# Fitting a minibinder to a carbonic anhydrase

How do you grip a patch of protein that mixes oil with charge? This site on a carbonic anhydrase from Planctomycetia sets leucines and a valine among glutamates and an arginine, bordered by loops with exposed backbone. A binder has to cover the nonpolar surface without stranding polar groups that were content in water.

The target sequence: MIPSPPHAPLHNILLLSCMDLRLLDEIVAFMDLIGMTNRYDHVILAGAALGASYDGLPHWGQTFWDHIDIARDLHDIREVYILEHRQCGAYRKLLGLSFGDHDETEALAHAEVVSRLKSQIQVRHPDLGVRAFLMDLFGGVTELAI

The starting binder, 64 residues long: DDSDLTPEQQEALRAQQELEALYRRFAARRGGITEADEAEVKRKLRRIFRAYLPGMPKDPDDDN

The predicted pose of the binder on its target:
Amino acid sequence: MIPSPPHAPLHNILLLSCMDLRLLDEIVAFMDLIGMTNRYDHVILAGAALGASYDGLPHWGQTFWDHIDIARDLHDIREVYILEHRQCGAYRKLLGLSFGDHDETEALAHAEVVSRLKSQIQVRHPDLGVRAFLMDLFGGVTELAI
Amino acid sequence: DDSDLTPEQQEALRAQQELEALYRRFAARRGGITEADEAEVKRKLRRIFRAYLPGMPKDPDDDN
């Protein structure tokens, strides 16, 4: 039996993920698998954490922050989940950065961007938890250490 | 093209070139990347990200 957080009330979360059309069904399947069916508000930005953080498009970041405020007010969210994915075109498009077959470097890049966003979330909302994940193109998911 | 870039963006371009050189070194090795390789990759990624993700606290690893 896996120990879990306190048998929580049905607290909700906000999910940030990428717009990539290859993975929308896999994202839903992952959230169902971890017991979060109908338990998350969903913000979708190209590049997920990168889209929320990129200074060339500050209105994307502001949209993310506004949605956190609304989700807290309406749904009492207690955590933000950041779901990154491999072979994300936003990294090439916004940063000129590609990883080829270098899966470890790719995971490090996503972890670094997510860690920066996590810090900003915690400054603005010190009481929100943050978890992050990396999905491959087959729907396999690992949790990122942040 | 460099003339239109901030100093941080110019540094990011250099870091991207260095990262591509690291990829060629990694391809010549069996197994995954080492802890020292990770540190090098993280330093170069941070130089890239600093140009495009401003407002972050100082990174204590910048001196390494």
């Amino acid at each position: 039996m896996i120990p879990s957080p306190p048998h929580a009330p049905l607290h909700n979360i906000l999910l940030l993920s990428c717009m990539d059309l290859r993975l929308l069904d896999e994202i839903v399947a992952f959230m169902d698998l971890i017991g979060m069916t109908n338990r998350y508000d969903h913000v979708i930005l190209a590049g997920a954490a990168l889209g929320a953080s990129y200074d060339g498009l500050p209105h994307w970041g502001q949209t993310f922050w506004d949605h956190i405020d609304i989700a807290r007010d309406l749904h009492d969210i207690r955590e933000v989940y950041i779901l990154e994915h491999r072979q994300c075109g936003a990294y090439r498009k916004l940063l000129g950065l590609s990883f080829g077959d270098h899966d470890e470097t790719e995971a490090l890049a996503h972890a670094e961007v997510v860690s920066r966003l996590k810090s900003q979330i915690q400054v603005r909302h010190p009481d929100l938890g943050v978890r992050a994940f990396l999905m491959d193109l087959f729907g396999g998911v690992t949790e990122l250490a942040i | 093209d460099d003339s239109d870039l901030t100093p941080e963006q110019q540094e990011a371009l250099r870091a991207q070139q260095e990262l591509e050189a690291l990829y060629r070194r990694f391809a010549a090795r069996r197994g995954g990347i080492t802890e020292a390789d990770e540190a090098e990759v993280k330093r170069k990624l941070r130089r890239i990200f600093r140009a495009y993700l401003p407002g972050m606290p100082k990174d204590p690893d910048d001196d390494n």

All the complexes here are models, and the binding outcomes are predictions drawn from them, not measurements. Every change is made in the binder, and each variant is compared with the parent sequence, the best design up to that point.

## The binder's two helices

What happens to binding if we go with Q16H/L19K/L45F?

Prediction: it weakens. In the parent, binder Q16 hydrogen-bonds to the target's L95 backbone, L19 grazes target L97 and T105, and L45 rests on target L108 and A109. The variant cannot be placed reliably, so crowding by F45 or a misplaced charge at K19 are only guesses.

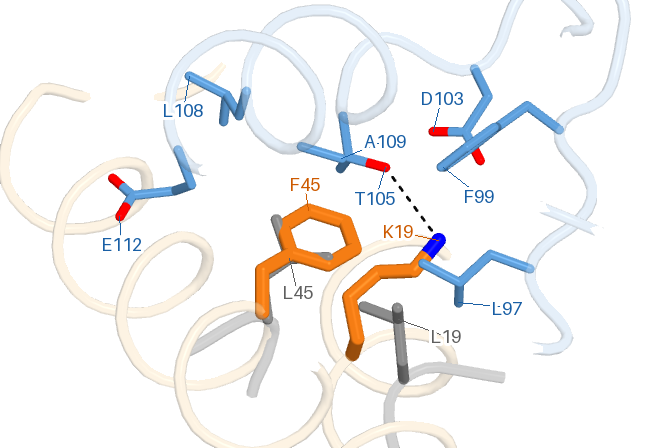
L45F and L19K near target L97, T105, L108 and A109, with old side chains gray, new ones orange and target residues blue. The close-ups each come from a single predicted structure, whose polar contacts are dashed; only those that persist from model to model count as bonds in the text.

Does I48Y/P54A/M56F improve the fit to the target?

Prediction: no, binding worsens. Binder I48 brushes target L97, while P54 and M56, in the loop after the second helix, meet target D55 and R116. The variant adds bulky rings and removes a stiffening proline, but with no trustworthy model of its complex, the cause stays open.

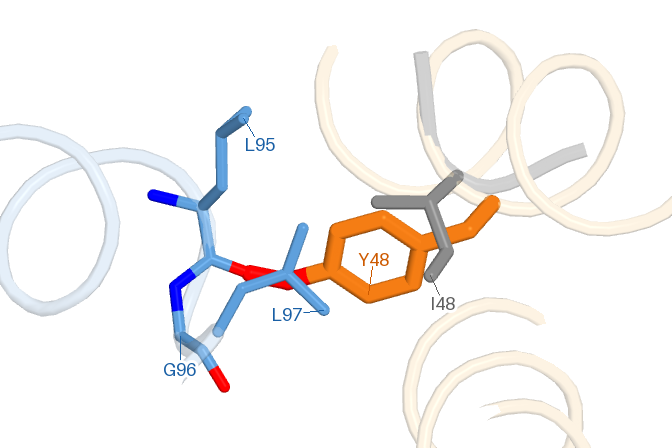
I48Y beside target L95, G96 and L97.

What is Y23M/K42V likely to do to binding?

Prediction: enhance it greatly. Binder M23 gives up tyrosine's hydrogen bond to the target's S98 backbone but still lies against target H102 and T105. Binder K42 hardly reached target L108, whereas V42 contacts target E112, and binder Q16 gains a hydrogen bond to the target's G96 backbone. Slimmer or shorter nonpolar side chains may let the helices seat better, though neither change can claim the credit alone. This becomes the parent sequence.

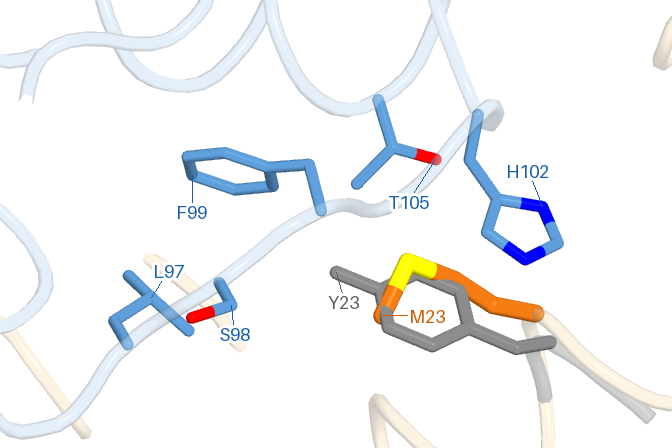
Y23M among target S98, F99, H102 and T105.

## The hydrophobic center and its borders

Does A27D/L45M/F49H hurt binding?

Prediction: yes, badly. Binder F49 nestles among target Y91, L95, L97, A109, E112 and V113. H49 leaves most of these, hydrogen-bonding to target S53 and R116 as the binder shifts. Binder M45 trades target L108 for L97 and E112, and D27 bonds to target H102, which alanine only skimmed. The new hydrogen bonds probably cannot repay the lost nonpolar burial.

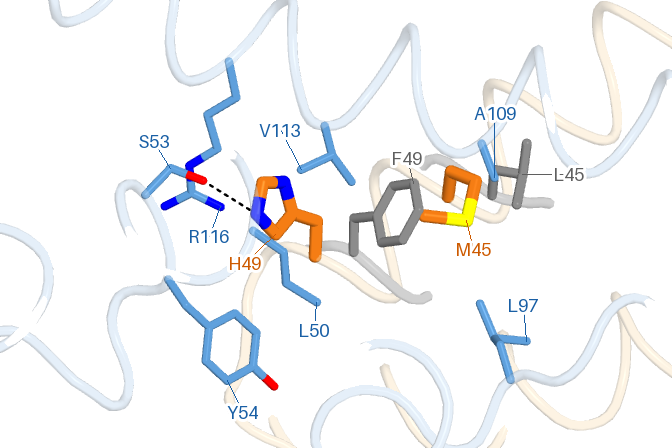
F49H and L45M near target S53, L97, A109, V113 and R116.

How would binding shift if the binder took on Q16Y/F49L/Y52F?

Prediction: it would weaken sharply. Binder Y16 lies against target G96 and L97 without glutamine's hydrogen bond. Binder L49 keeps target L95, E112 and V113 but loses Y91, L97 and A109, while F52 preserves tyrosine's contacts. Either loss could matter, and this variant cannot separate them.

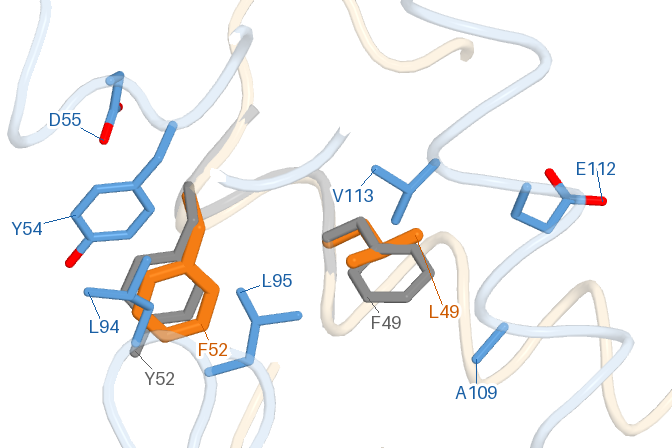
F49L and Y52F near target Y54, D55, L95 and V113.

What if we go with Q16R/I33L/K58R?

Prediction: binding improves. Binder R16 lies along target G96 and L97 and hydrogen-bonds to the L95 backbone, where glutamine bonded to G96. Arginine plausibly suits this loop, offering a long stem for packing and donors for backbone carbonyls. Binder L33 adds a backbone hydrogen bond to its contact with target E104, and position 58 stays off the target. Binder E38 now sits near the like charge of target E104. All three changes carry forward.

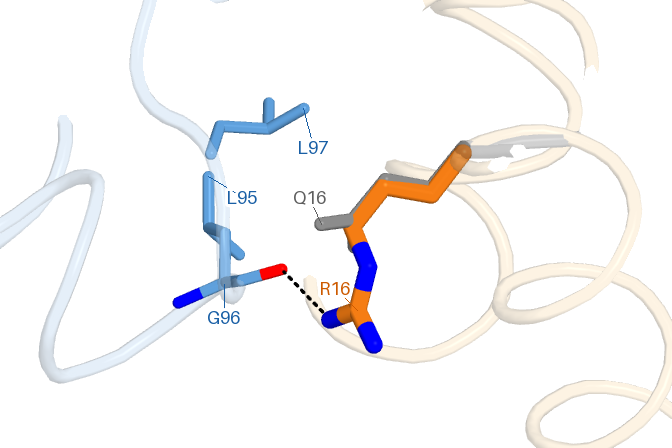
Q16R against target L95, G96 and L97.

Does L45M/Y52L make the surfaces more complementary?

Prediction: no, binding worsens. Binder M45 again leaves target L108, this time reaching T105 and E112. Binder L52 keeps target L95 but loses both the contact with Y54 and the backbone hydrogen bond to D55. Binder E38 and V42 also lose contacts, which suggests a less snug second helix.

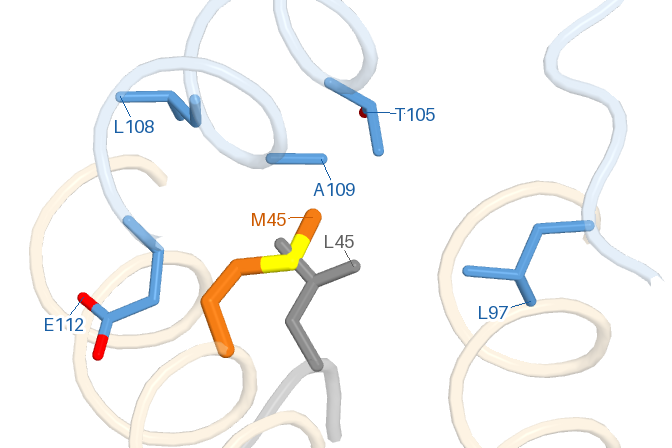
L45M among target T105, L108, A109 and E112.

What is R46E/F49H likely to do?

Prediction: diminish binding greatly. Binder R46 forms a salt bridge with target E112, and glutamate would turn that attraction into repulsion. Histidine also makes the buried position 49 more polar. Both are plausible causes, but the modeling yields no dependable arrangement in which to check them.

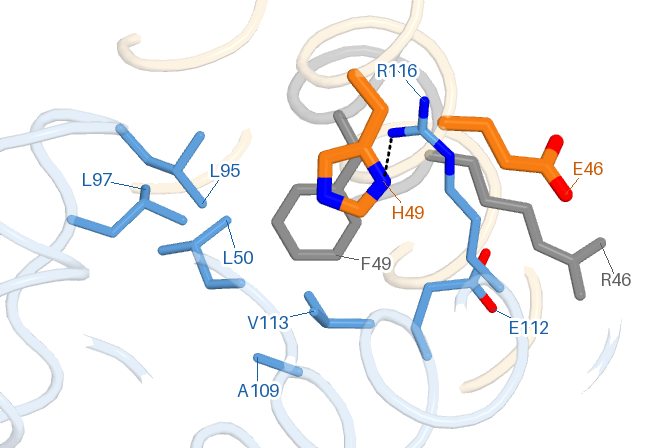
F49H and R46E near target L95, E112, V113 and R116.

## The acidic edge and the binder's loops

Does R30G/E38K hurt binding?

Prediction: no, it helps. Binder K38 leans on target L108 as glutamate did, but removes the negative charge beside target E104. Relief of that repulsion is a reasonable explanation, although no salt bridge appears. Binder position 30 makes no lasting contact either way, yet glycine could alter its loop. Binder R16 also gains a hydrogen bond to the target's G96 backbone. We adopt this as the parent sequence.

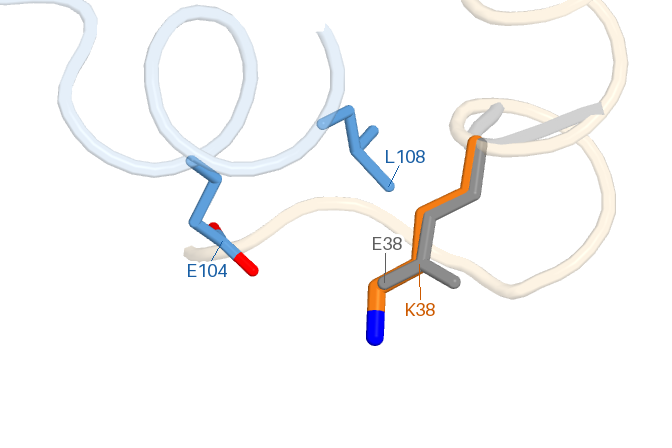
E38K beside target E104 and L108.

How would binding respond to G32P/M56I?

Prediction: it would weaken. Binder P32 only grazes target E104, like glycine, and I56 meets target R116, like methionine. The losses lie elsewhere: binder R16's bond to target G96, M23's contact with target H102 and I48's with target L97. The local contacts do not explain why.

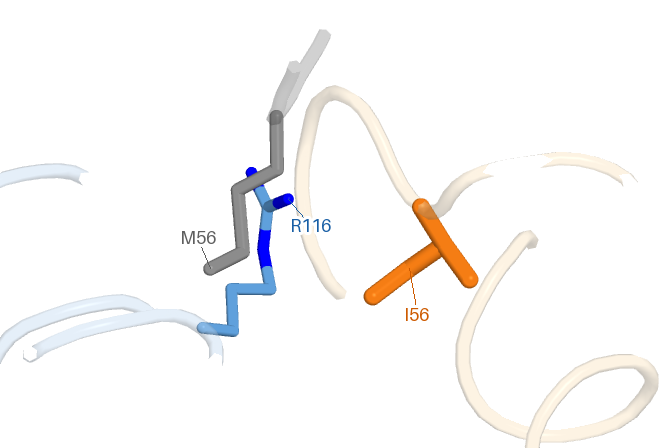
M56I next to target R116, with the old binder overlaid on the new pose.

What happens if we go with S3A/E8D?

Prediction: nothing much, as binding is roughly unchanged. Neither binder position engages the target steadily, before or after, so such mild changes have little to act on. We keep the parent.

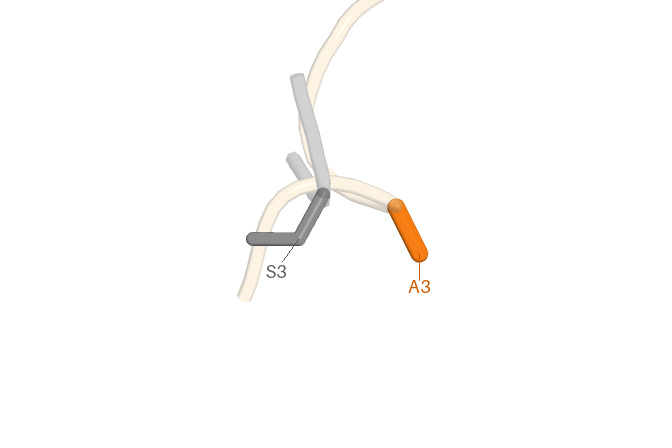
S3A, with the old binder overlaid on the new pose and no target residue near enough to draw.

## Around the end of the second helix

Does F49V/Y52R/M56W give a better match to the target?

Prediction: no, binding is far worse. Binder V49 abandons target L95, A109, E112 and V113 and touches only R116. Binder R52 contacts target D55 but loses the backbone hydrogen bond, along with target Y54 and L95. Binder W56 moves from target R116 to K93. Valine may be too short to fill the hydrophobic center, and the neighboring aromatic support is gone as well.

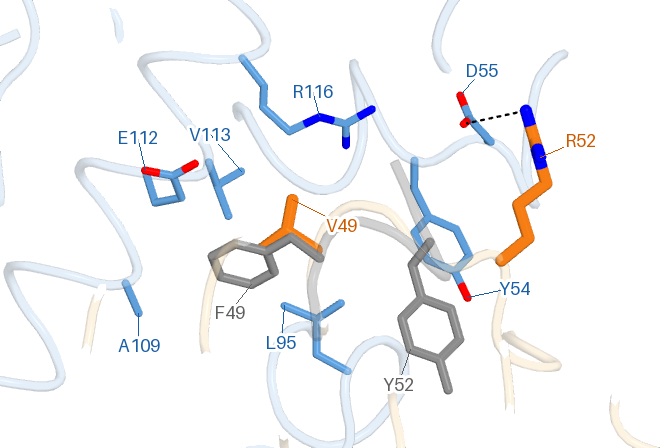
F49V and Y52R near target Y54, D55, L95, V113 and R116.

What is L13N/F49L likely to do to binding?

Prediction: very little. Binder position 13 has no lasting target contact. Binder L49 loses target A109 but holds L95, E112 and V113, while binder R16 slips off target L97. Leucine seems to supply enough nonpolar bulk without a ring. The parent stays.

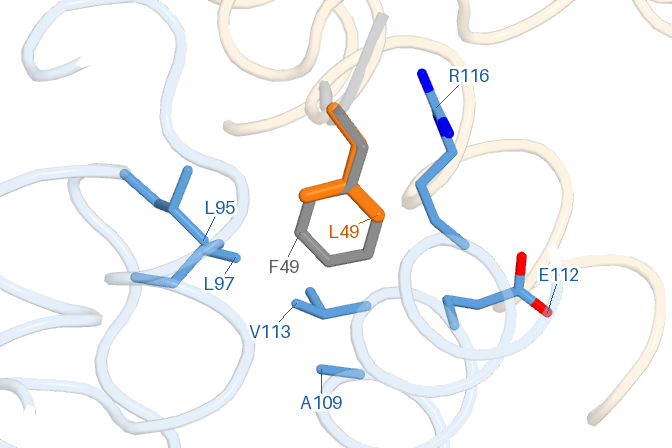
F49L among target L95, A109, E112 and V113.

Does F49L/Y52F hurt binding?

Prediction: no, it is essentially unchanged, and the parent stays. Binder L49 behaves as it just did. Binder F52 still contacts target Y54 and L95 and bonds backbone to backbone with D55, so the hydroxyl looks dispensable. Binder R16 loses its bond to target G96 at no evident cost. This pair's earlier, steep predicted decline came with Q16Y, which now becomes the suspect, although the parent was different then.

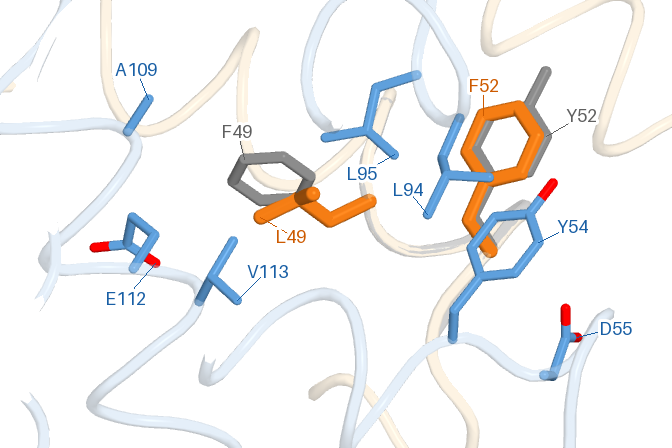
F49L and Y52F beside target Y54, D55, L95 and E112.

## The connecting loop and the helices beside it

How would binding shift with L33H/N64M?

Prediction: it would weaken greatly. Binder H33 keeps leucine's contact and backbone hydrogen bond with target E104 and even adds a side-chain bond. Binder position 64 stays clear of the target. The contacts do not account for the drop, though leucine may help hold the loop's shape.

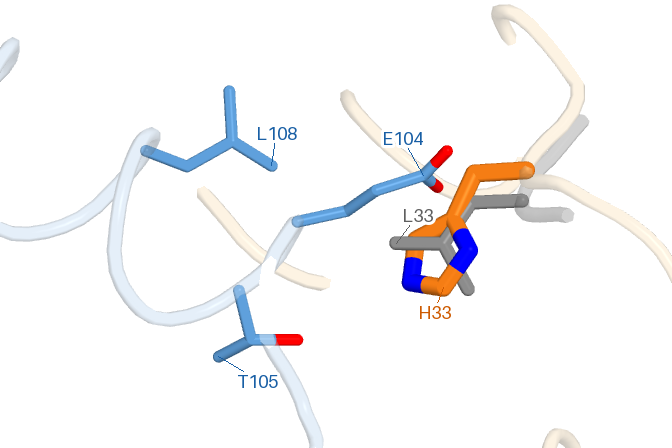
L33H near target E104, T105 and L108.

What happens to binding with G32P/F49L?

Prediction: it stays about the same, so we keep the parent. Binder P32 still skims target E104, L49 again gives up only target A109, and R16 loses its bond to target G96. Since proline is tolerated here, M56I is the likelier cause of the predicted weakening with G32P/M56I.

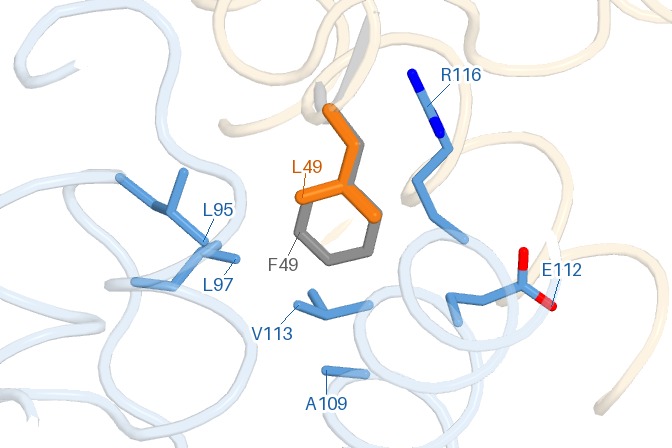
F49L surrounded by target L95, L97, E112 and V113.

Does M23Y/L33I improve complementarity?

Prediction: no, binding worsens greatly. Both changes restore starting residues. Binder Y23 touches target H102 and T105 but loses methionine's contact with F99, and I33 loses the backbone hydrogen bond to target E104. Binder R16 also stops lying against target G96 and L97. This supports the value of M23 and L33 together without apportioning it.

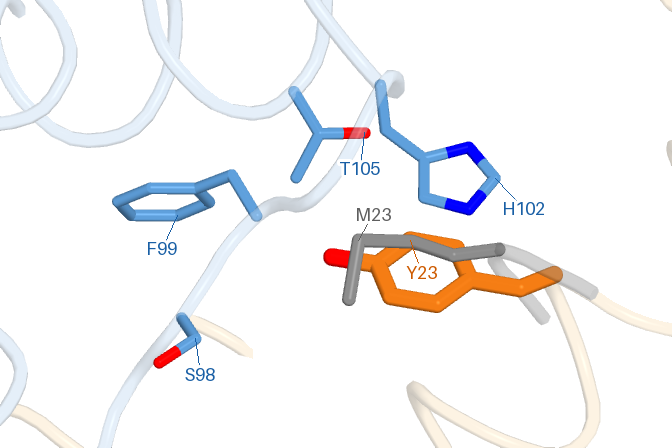
M23Y near target S98, F99, H102 and T105.

## What this target wants

The best design carries Q16R/Y23M/R30G/I33L/E38K/K42V/K58R. It is predicted to bind far better than the start, and its interface is modeled with confidence.

Its sequence: DDSDLTPEQQEALRARQELEALMRRFAARGGGLTEADKAEVVRKLRRIFRAYLPGMPRDPDDDN

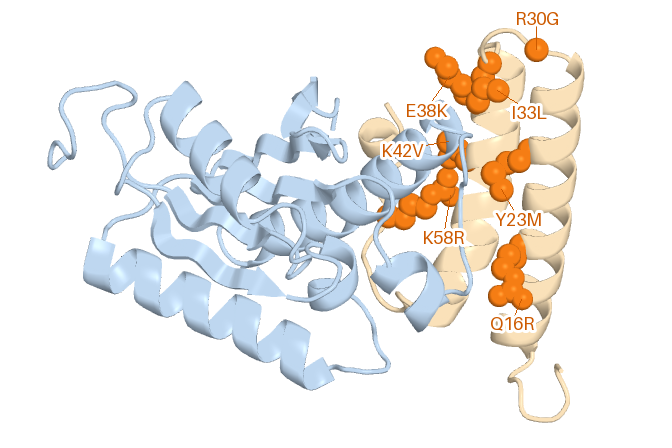
The final complex, with the target pale blue, the binder pale orange and side chains that differ from the start as orange spheres.

The predictions favor a nonpolar face on the binder's second helix. Position 49 wants phenylalanine or leucine against target L95 and V113, backed by binder V41, V42 and L45 along target T105, L108, A109 and E112. Position 52 favors an aromatic ring against target Y54 and L95, with its backbone bonded to target D55. Beyond it, binder L53 and M56 cover target R116.

Around that center, the models favor binder R16 along the target's G96 loop, flexible M23 against target F99 and H102, and L33 beside target E104. Facing the target's glutamates, they favor the positive charges of binder K38 and R46.

They count against histidine or valine at binder position 49, a nonaromatic residue at 52, acids facing target E104 or E112, and replacing L33, L45 or M56, though these lessons all come from combined changes. Above all, avoid trading a good nonpolar fit for extra hydrogen bonds, since variants that gain such bonds can still be predicted to bind far worse.